The target was the chi subunit of DNA polymerase III from Thermithiobacillus, part of the bacterial DNA replication machinery. Its binding site joined a stretch of helix to neighbouring loops, offering aromatic side chains and exposed backbone, with acidic residues nearby.

Here is the target sequence: MAEATFYQLAETLSEEGRQLQAICRVIQKVYQVTGGAGVLCASAEAARTLDDLLWTFNQGSFVPHGLAPSDEPVCLATEVQALPPRRVLVLTVPTLPDDLAGFERVVDFILPDPEAVKAARRRYRALASRGYSLTLHPLPA

And here is the starting design, a 66-residue minibinder: MNQLEIKKEAHRMMRAGEAYEKIVSLIESWLAEKIKEYGGKAGPHILTANALLKMAEIYQAKKEAQ

Backbone model:
Amino acid sequence: MAEATFYQLAETLSEEGRQLQAICRVIQKVYQVTGGAGVLCASAEAARTLDDLLWTFNQGSFVPHGLAPSDEPVCLATEVQALPPRRVLVLTVPTLPDDLAGFERVVDFILPDPEAVKAARRRYRALASRGYSLTLHPLPA
Amino acid sequence: MNQLEIKKEAHRMMRAGEAYEKIVSLIESWLAEKIKEYGGKAGPHILTANALLKMAEIYQAKKEAQ
């Protein structure tokens, strides 16, 4: 059974920069635990921003990554089909893609903004209807 | 060269398959410059260098496994 984890960002993480840093911490954890990830981004600009931040968010870490097409352990793309085979798909998009490919696990985020919470509930229900086993975790500041 | 620049350059060298000793030399030379420049405030640079050296070992091991 495929699994999905929703990280609920603390309400104090109200600024985009701090939200993206928290997302980077989760991506680093996924890399450390599973060896890699595919990261789906909402736009080329969002992918570039996250690509740059993965270099700098933590002075003592190195998350090998690249923008698709890339064979780096962590690969960022704007389309699921551009991602190489990985065990974990990390979603940083507002709308669930139609095809999630064969990823073993989905990681998603609930930003504290009310509109983002509504969008995350729609993704949660869609994943549930597709038979995913769902877990909710707090993501503190 | 700041922390972002050394991370990107070391990564480029690793991806290009450059000699492990050359990559290590770059990182260590960079750190030596930062220790000279910042003294007791070079902690962040030490953390960066250690992360890069660890990754250089991983890339070298992948290269040798082929």
């Amino acid at each position: 059974m495929a699994e999905a984890t929703f990280y609920q960002l603390a309400e104090t993480l109200s600024e985009e920069g701090r939200q993206l840093q928290a997302i980077c911490r989760v991506i680093q954890k996924v890399y450390q635990v599973t060896g890699g990830a595919g990261v789906l981004c909402a736009s080329a600009e969002a992918a570039r921003t996250l690509d740059d931040l993965l270099w700098t968010f933590n002075q003592g870490s190195f998350v090998p990554h690249g923008l698709a097409p890339s064979d780096e352990p962590v690969c960022l793309a704007t389309e699921v089909q551009a991602l190489p085979p990985r065990r974990v798909l990390v979603l940083t998009v507002p709308t669930l893609p139609d095809d999630l490919a064969g990823f073993e696990r989905v990681v998603d985020f609930i930003l504290p903004d009310p509109e983002a919470v509504k969008a995350a509930r729609r993704r949660y229900r869609a994943l549930a209807s597709r038979g995913y086993s769902l877990t909710l975790h707090p993501l503190p500041a | 060269m700041n922390q972002l620049e050394i991370k990107k350059e070391a990564h480029r060298m690793m991806r290009a398959g450059e000699a492990y000793e050359k990559i290590v030399s770059l990182i260590e030379s960079w750190l030596a410059e930062k220790i000279k420049e910042y003294g007791g405030k070079a902690g962040p640079h030490i953390l960066t260098a250690n992360a890069l050296l660890k990754m250089a070992e991983i890339y070298q091991a992948k290269k040798e496994a082929q």

Every structure and every change in binding you will see was computed, not measured.

The binder engaged the site with helices 1 and 3. On helix 1, L4, K7, K8 and H11 gathered around target W55, while R15 paired with target D71 and E72. Helix 3 ran along the target loop from Q59 to P64. Each mutant was made from the best design so far, which I'll call the template, and compared with it.

## Mutant 1: M55Y

The predicted binding outcome for M55Y, compared with the template, was a wash. On helix 3, the methionine had rested against target F62 and P64. Tyrosine kept those contacts and reached target Y31, but binder K8 lost its salt bridge to target D52, and binder Y59 its hydrogen bond to target E72. Gains and losses may have cancelled, and the template stayed.

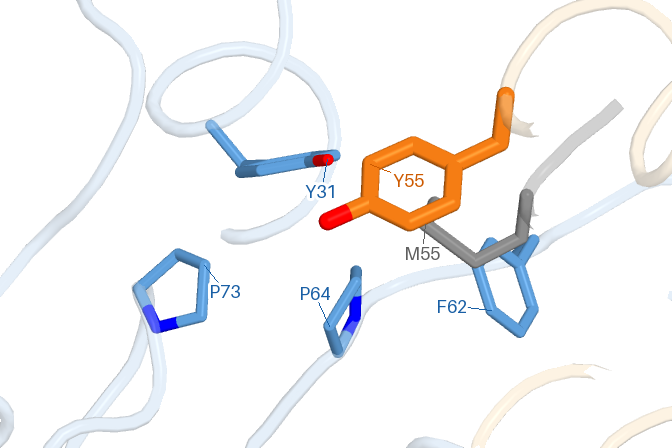
M55Y, with the old side chain in gray, the new one in orange, and target Y31, F62, P64 and P73 in blue. Only one of the repeated predictions is pictured each time, with dashes for its possible hydrogen bonds; the text goes by what most predictions agree on, which may be fewer bonds.

## Mutant 2: K8N

For K8N, the predicted consequence for complex formation was a loss. This helix 1 lysine had lain against target W55 and paired with D52. Asparagine is shorter and uncharged, so it probably served neither role well, though the mutant could not be placed reliably on the target.

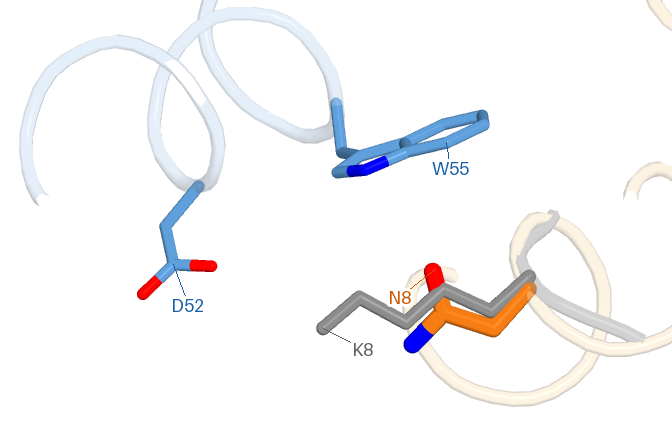
K8N laid onto the template's pose, beside target D52 and W55.

## Mutant 3: K8G

The calculation placed K8G below the template. No dependable structure emerged, but glycine has no side chain to offer target W55 or D52, and its flexibility tends to weaken a helix. Either could have mattered.

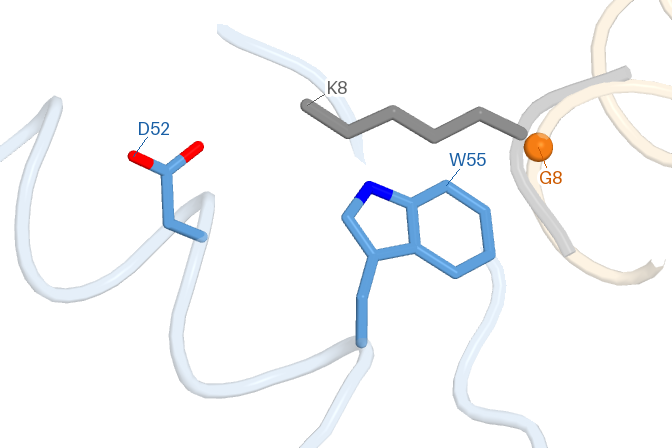
K8G with target D52 and W55.

## Mutant 4: M55Q

With M55Q, the predicted outcome was a gain over the template. Glutamine kept methionine's contact with target F62, left P64 and formed a hydrogen bond to Y31. Elsewhere, binder H11 met target P64 and binder L47 met target Q59. The binder also gave up K8's salt bridge, T48's backbone-to-backbone bond with target Q59, and A51's contact with target S61.

A neutral amide plausibly suited a spot beside a tyrosine hydroxyl, although the other shifts may have contributed. This mutant became the template.

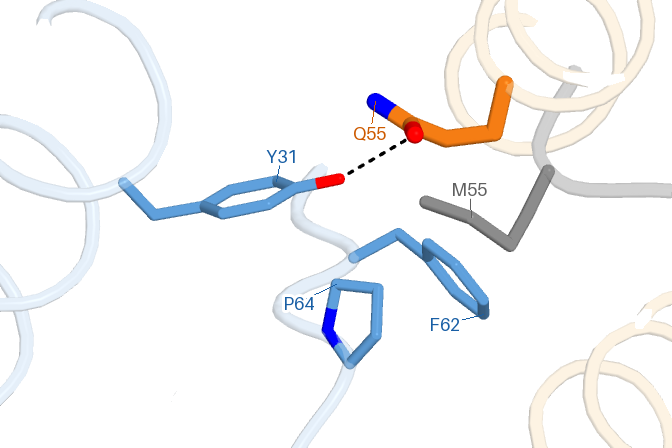
M55Q with target Y31, F62 and P64.

## Mutant 5: H11L

H11L carried a large predicted cost for complex formation. From helix 1, the histidine had touched target W55, F62 and P64 while hydrogen bonding to E72. The mutant's placement was uncertain, but leucine lacks both the flat ring and the polar nitrogens that seemed to suit these mixed surroundings.

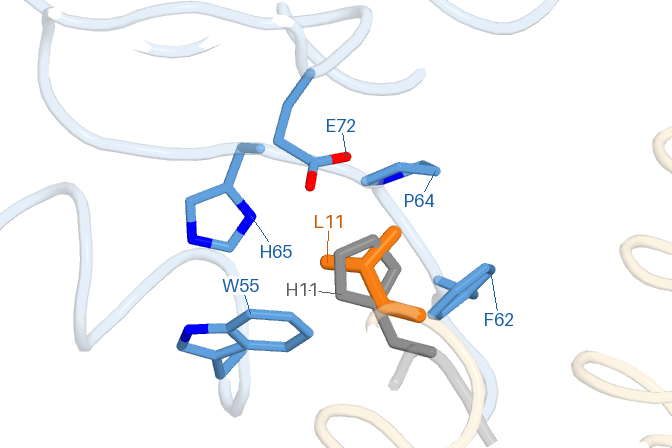
H11L among target W55, F62, P64, H65 and E72.

## Mutant 6: A51L

Modelling put A51L far below the template. This helix 3 alanine had sat against target G60, where the absence of a side chain allows a close approach. Leucine probably needed more room than there was, though without a trustworthy pose that remained an inference.

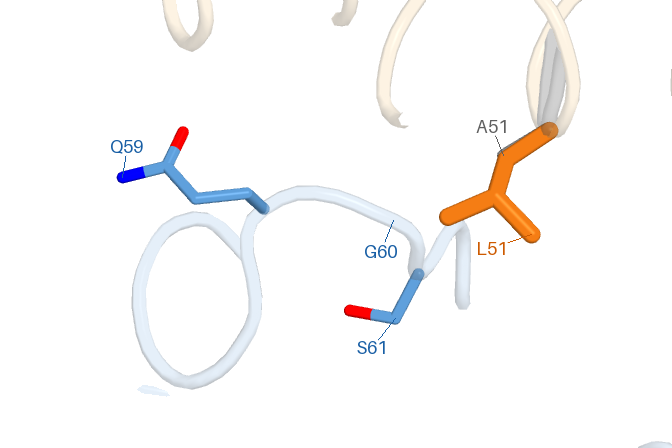
A51L overlaid on the template's pose, beside target Q59, G60 and S61.

## Mutant 7: H11T

The computed outcome for H11T, relative to the template, was a large loss, with no settled binding arrangement. Threonine can hydrogen bond, but it was probably too short to reach target E72 or cover W55, F62 and P64 as histidine had. Polarity alone apparently wasn't enough.

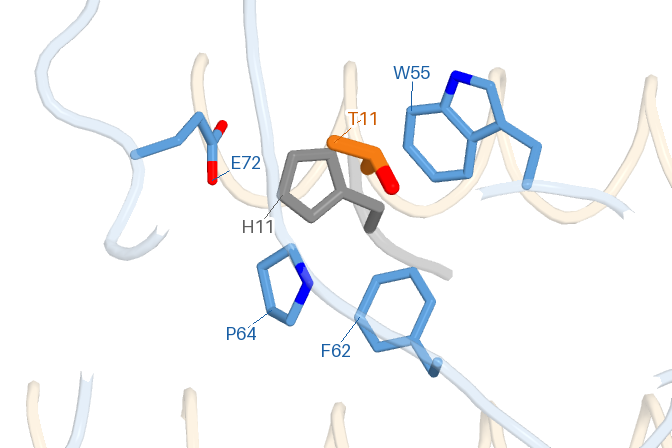
H11T with target W55, F62, P64 and E72.

## Mutant 8: A51Q

For A51Q, the expected effect on complex formation was a large loss. Its contacts could not be assigned with confidence. Polar glutamine had now fared like greasy leucine, which suggested that size was the difficulty opposite target G60.

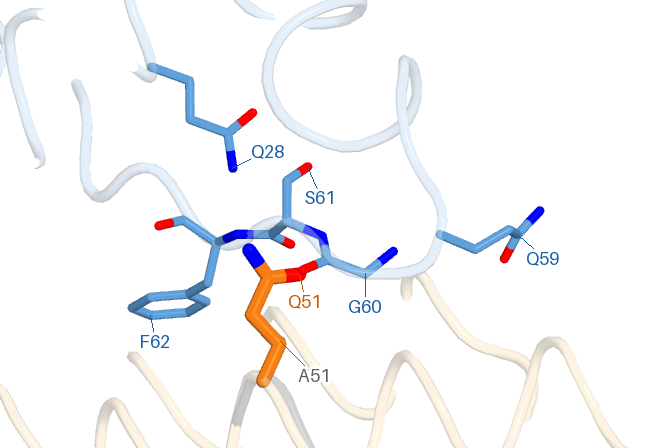
A51Q laid onto the template's pose, near target Q28, Q59, G60, S61 and F62.

## Mutant 9: Q55E

The prediction ranked Q55E far below the template and gave no reliable pose. Glutamine had bonded to target Y31 and leaned on F62. Glutamate has nearly the same shape, but it lacks the amide's hydrogen bond donor and brings a negative charge, which may have been costly against an aromatic ring in an already acidic site.

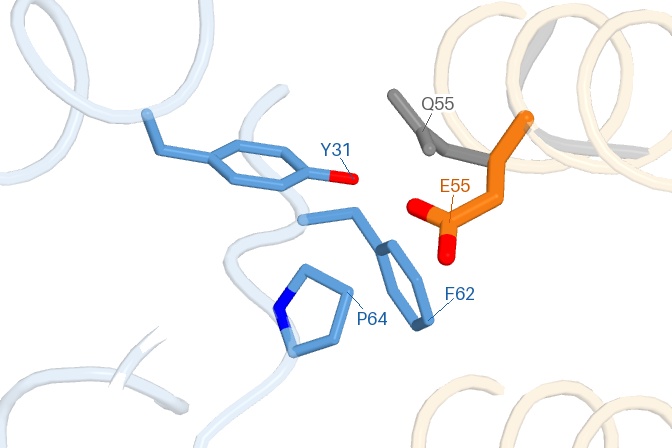
Q55E overlaid on the template's pose, with target Y31, F62 and P64.

## Mutant 10: K8N

Against the template now carrying Q55, the predicted outcome for K8N was a large loss, and the binding geometry was unresolved. Here K8 had no salt bridge to lose and simply lay against target W55. That pointed to lysine's long carbon chain, and perhaps its general positive charge, as the useful features.

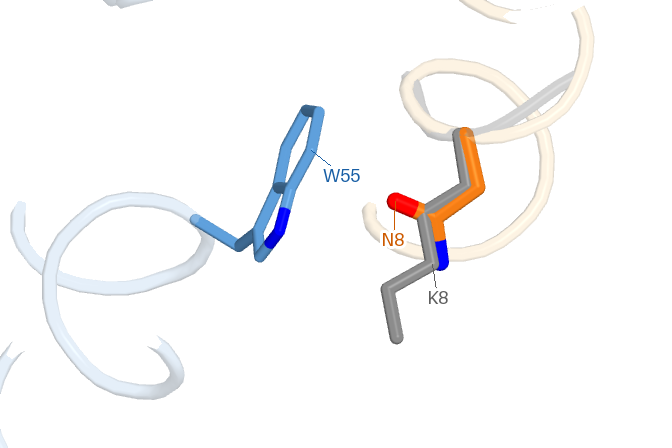
K8N laid onto the template's pose, beside target W55.

## Mutant 11: K7Y

K7Y brought a steep drop in predicted complex formation. On helix 1, the lysine had lain along target W55 and donated hydrogen bonds to the backbone of W55, N58 and S61. The mutant found no convincing fit, presumably because a rigid ring with a hydroxyl could not stand in for that ammonium group.

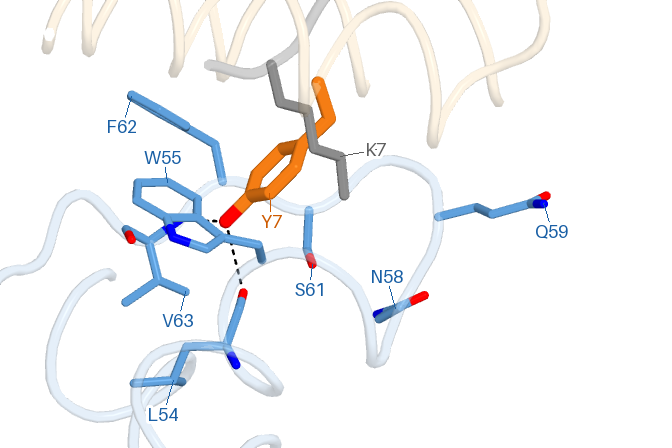
K7Y with target W55, N58, S61 and their neighbours.

## Mutant 12: Q55R

Q55R came out below the template in the calculation. Arginine can donate hydrogen bonds, but it is longer than glutamine and charged, and may have fitted poorly by target Y31 and F62. The model was too uncertain to show where it went.

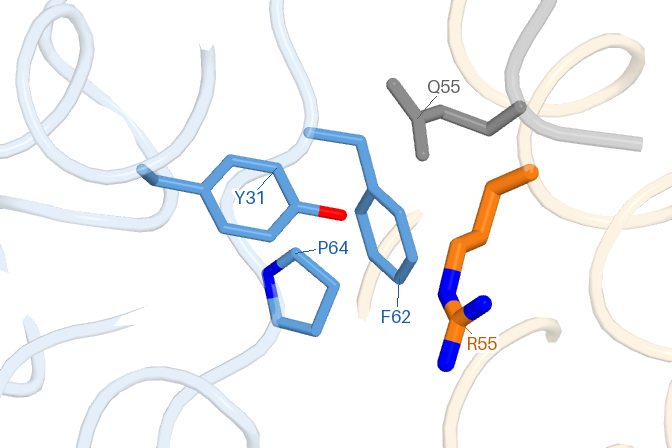
Q55R with target Y31, F62 and P64.

## Mutant 13: K7R

Compared with the template, the predicted result of K7R was a large loss, without a credible bound structure. Notice that this swap kept the positive charge. The backbone of target W55, N58 and S61 seemed to be arranged for lysine's compact tip, and arginine's broad, flat one probably didn't match.

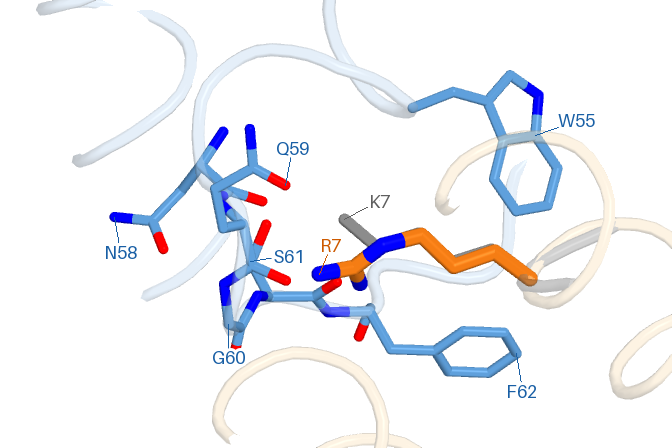
K7R overlaid on the template's pose, with target W55 and the loop from N58 to F62.

## Mutant 14: K8E

The modelled consequence of K8E for the complex was a large loss. No pose could be trusted, but glutamate would offer target W55 less carbon surface than lysine had, and would put a negative charge near target D52.

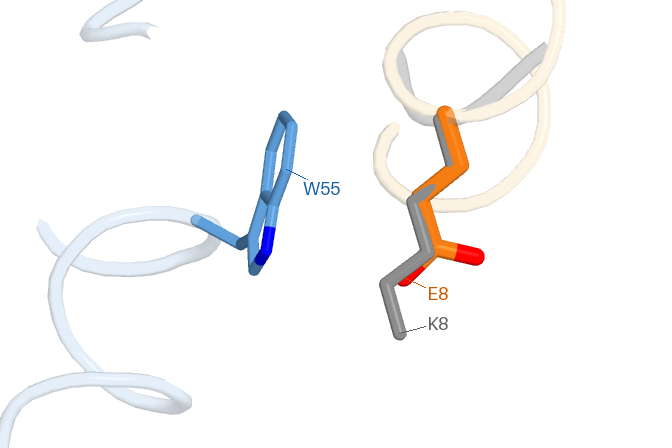
K8E laid onto the template's pose, next to target W55.

## Mutant 15: R15M

Modelling placed R15M below the template. This helix 1 arginine had formed salt bridges with target D71 and E72 and rested against E72. Methionine retains much of the length but none of the charge, so losing those pairings was the likely cause, though its own position stayed unclear.

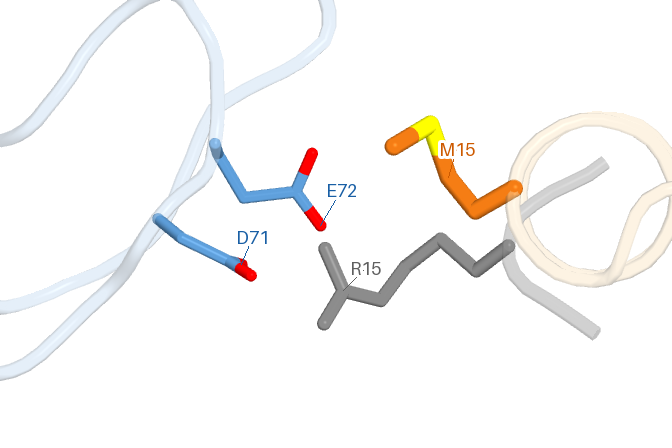
R15M with target D71 and E72.

## Mutant 16: L4K

The predicted binding outcome for L4K was a large gain over the template. Near the start of helix 1, leucine had touched target W55 and T56. Lysine preserved that packing and added a salt bridge to target D52, while binder K7 gained a hydrogen bond to target S61.

Remember that D52 had lost its pairing with binder K8 earlier. The new lysine probably helped by supplying a partner without sacrificing the packing. This mutant, carrying K4 and Q55, became the template.

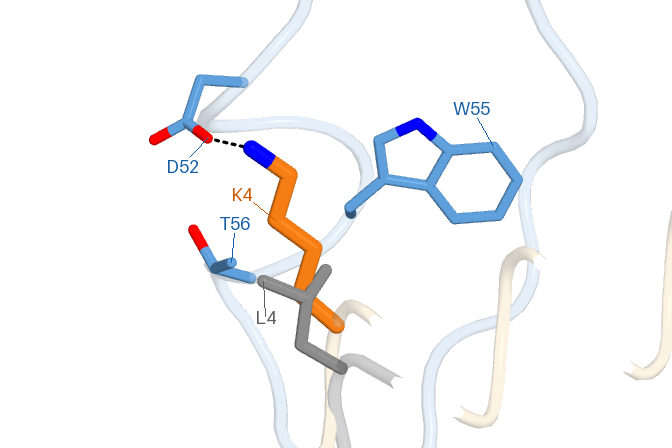
L4K with target D52, W55 and T56.

## Mutant 17: H11L

On the new template, H11L meant a predicted loss for complex formation. This time the contacts could be read: leucine still touched target F62, P64 and E72, but lacked histidine's contact with W55 and its hydrogen bond to E72.

Binder K4 also left target T56, and binder K7 lost its added bond to target S61. New contacts from binder K7 to target F62, and between the backbones of binder T48 and target Q59, apparently did not compensate. Histidine stayed.

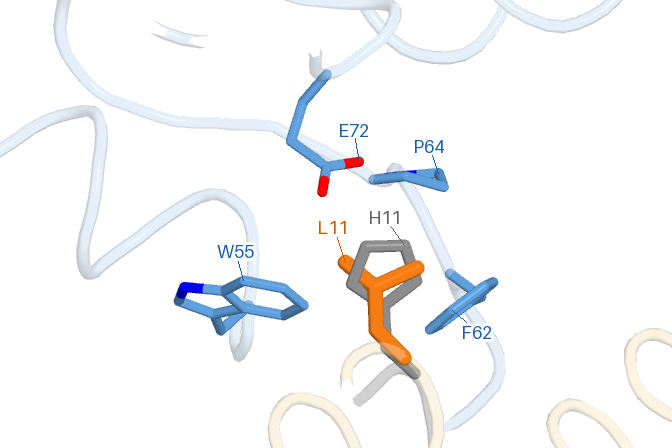
H11L with target W55, F62, P64 and E72.

## Mutant 18: L52A

The calculation put L52A above the template. On helix 3, alanine still touched target F62, as leucine had. Binder K7 now reached F62 too, binder Q3 met target Q59, and binder T48 regained its backbone-to-backbone bond with Q59. In exchange, binder K4 left target W55, and K7 lost its added bond to target S61.

Trimming the side chain may have let the helices settle more comfortably against the loop. The swap was carried forward.

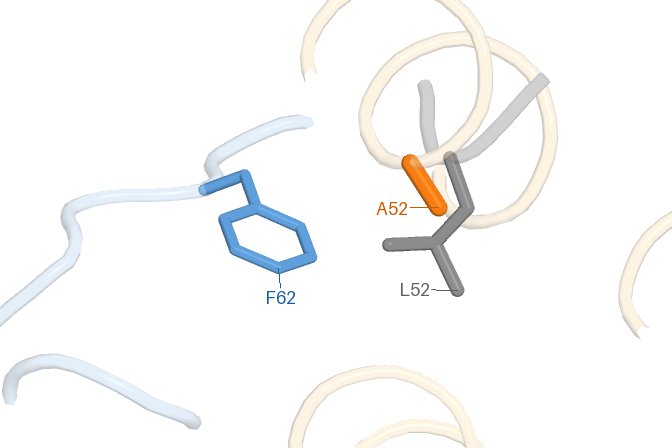
L52A beside target F62.

## Mutant 19: K8A

For K8A, the computed outcome against the template was a large loss. Lysine had lain against target W55, whereas alanine hardly grazed it. Because alanine favors helices, lost cover of the tryptophan, perhaps along with lost charge, was a likelier explanation than a weakened helix.

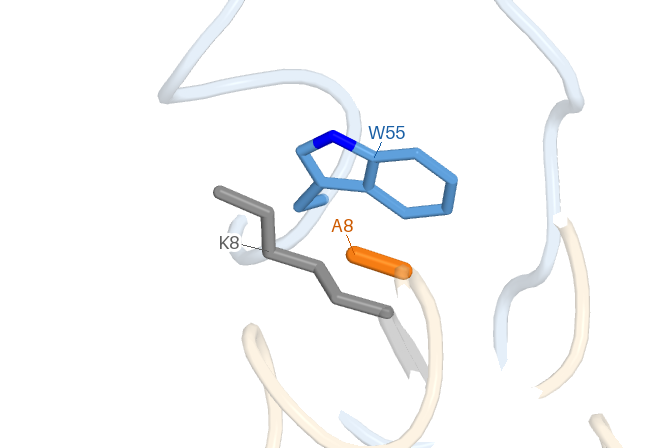
K8A beside target W55.

## What the target asked of a binder

The best design overall was mutant 18, which combined M55Q, L4K and L52A. It was predicted to bind far better than the starting design, and its interface was modelled with confidence.

Here is its sequence: MNQKEIKKEAHRMMRAGEAYEKIVSLIESWLAEKIKEYGGKAGPHILTANAALKQAEIYQAKKEAQ

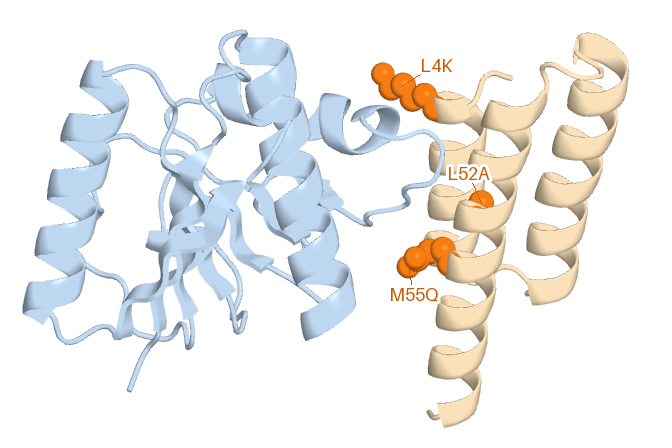
The whole final complex, with the target in pale blue, the binder in pale orange, and the side chains changed by L4K, L52A and M55Q as orange spheres.

So what should you take away? On binder helix 1, the predictions favored lysine at position 4 to pair with target D52, at 7 to bond to the backbone of target W55, N58 and S61, and at 8 to cover W55. They favored histidine at 11, joining aromatic packing to a hydrogen bond with target E72, and arginine at 15, facing target D71 and E72.

On helix 3, they favored small side chains against the loop: alanine at 51 opposite target G60 and S61, and alanine at 52 against target F62. Position 55 did best with neutral glutamine, bonded to target Y31. Binder Q3, P44, L47 and T48 surrounded target Q59, though none of them was varied.

The predictions argued against bulk at 51, either charge at 55, shorter or acidic residues at 8, leucine or threonine at 11, and uncharged methionine at 15. At position 7 they disfavored tyrosine and even arginine, so shape there appeared to matter along with charge.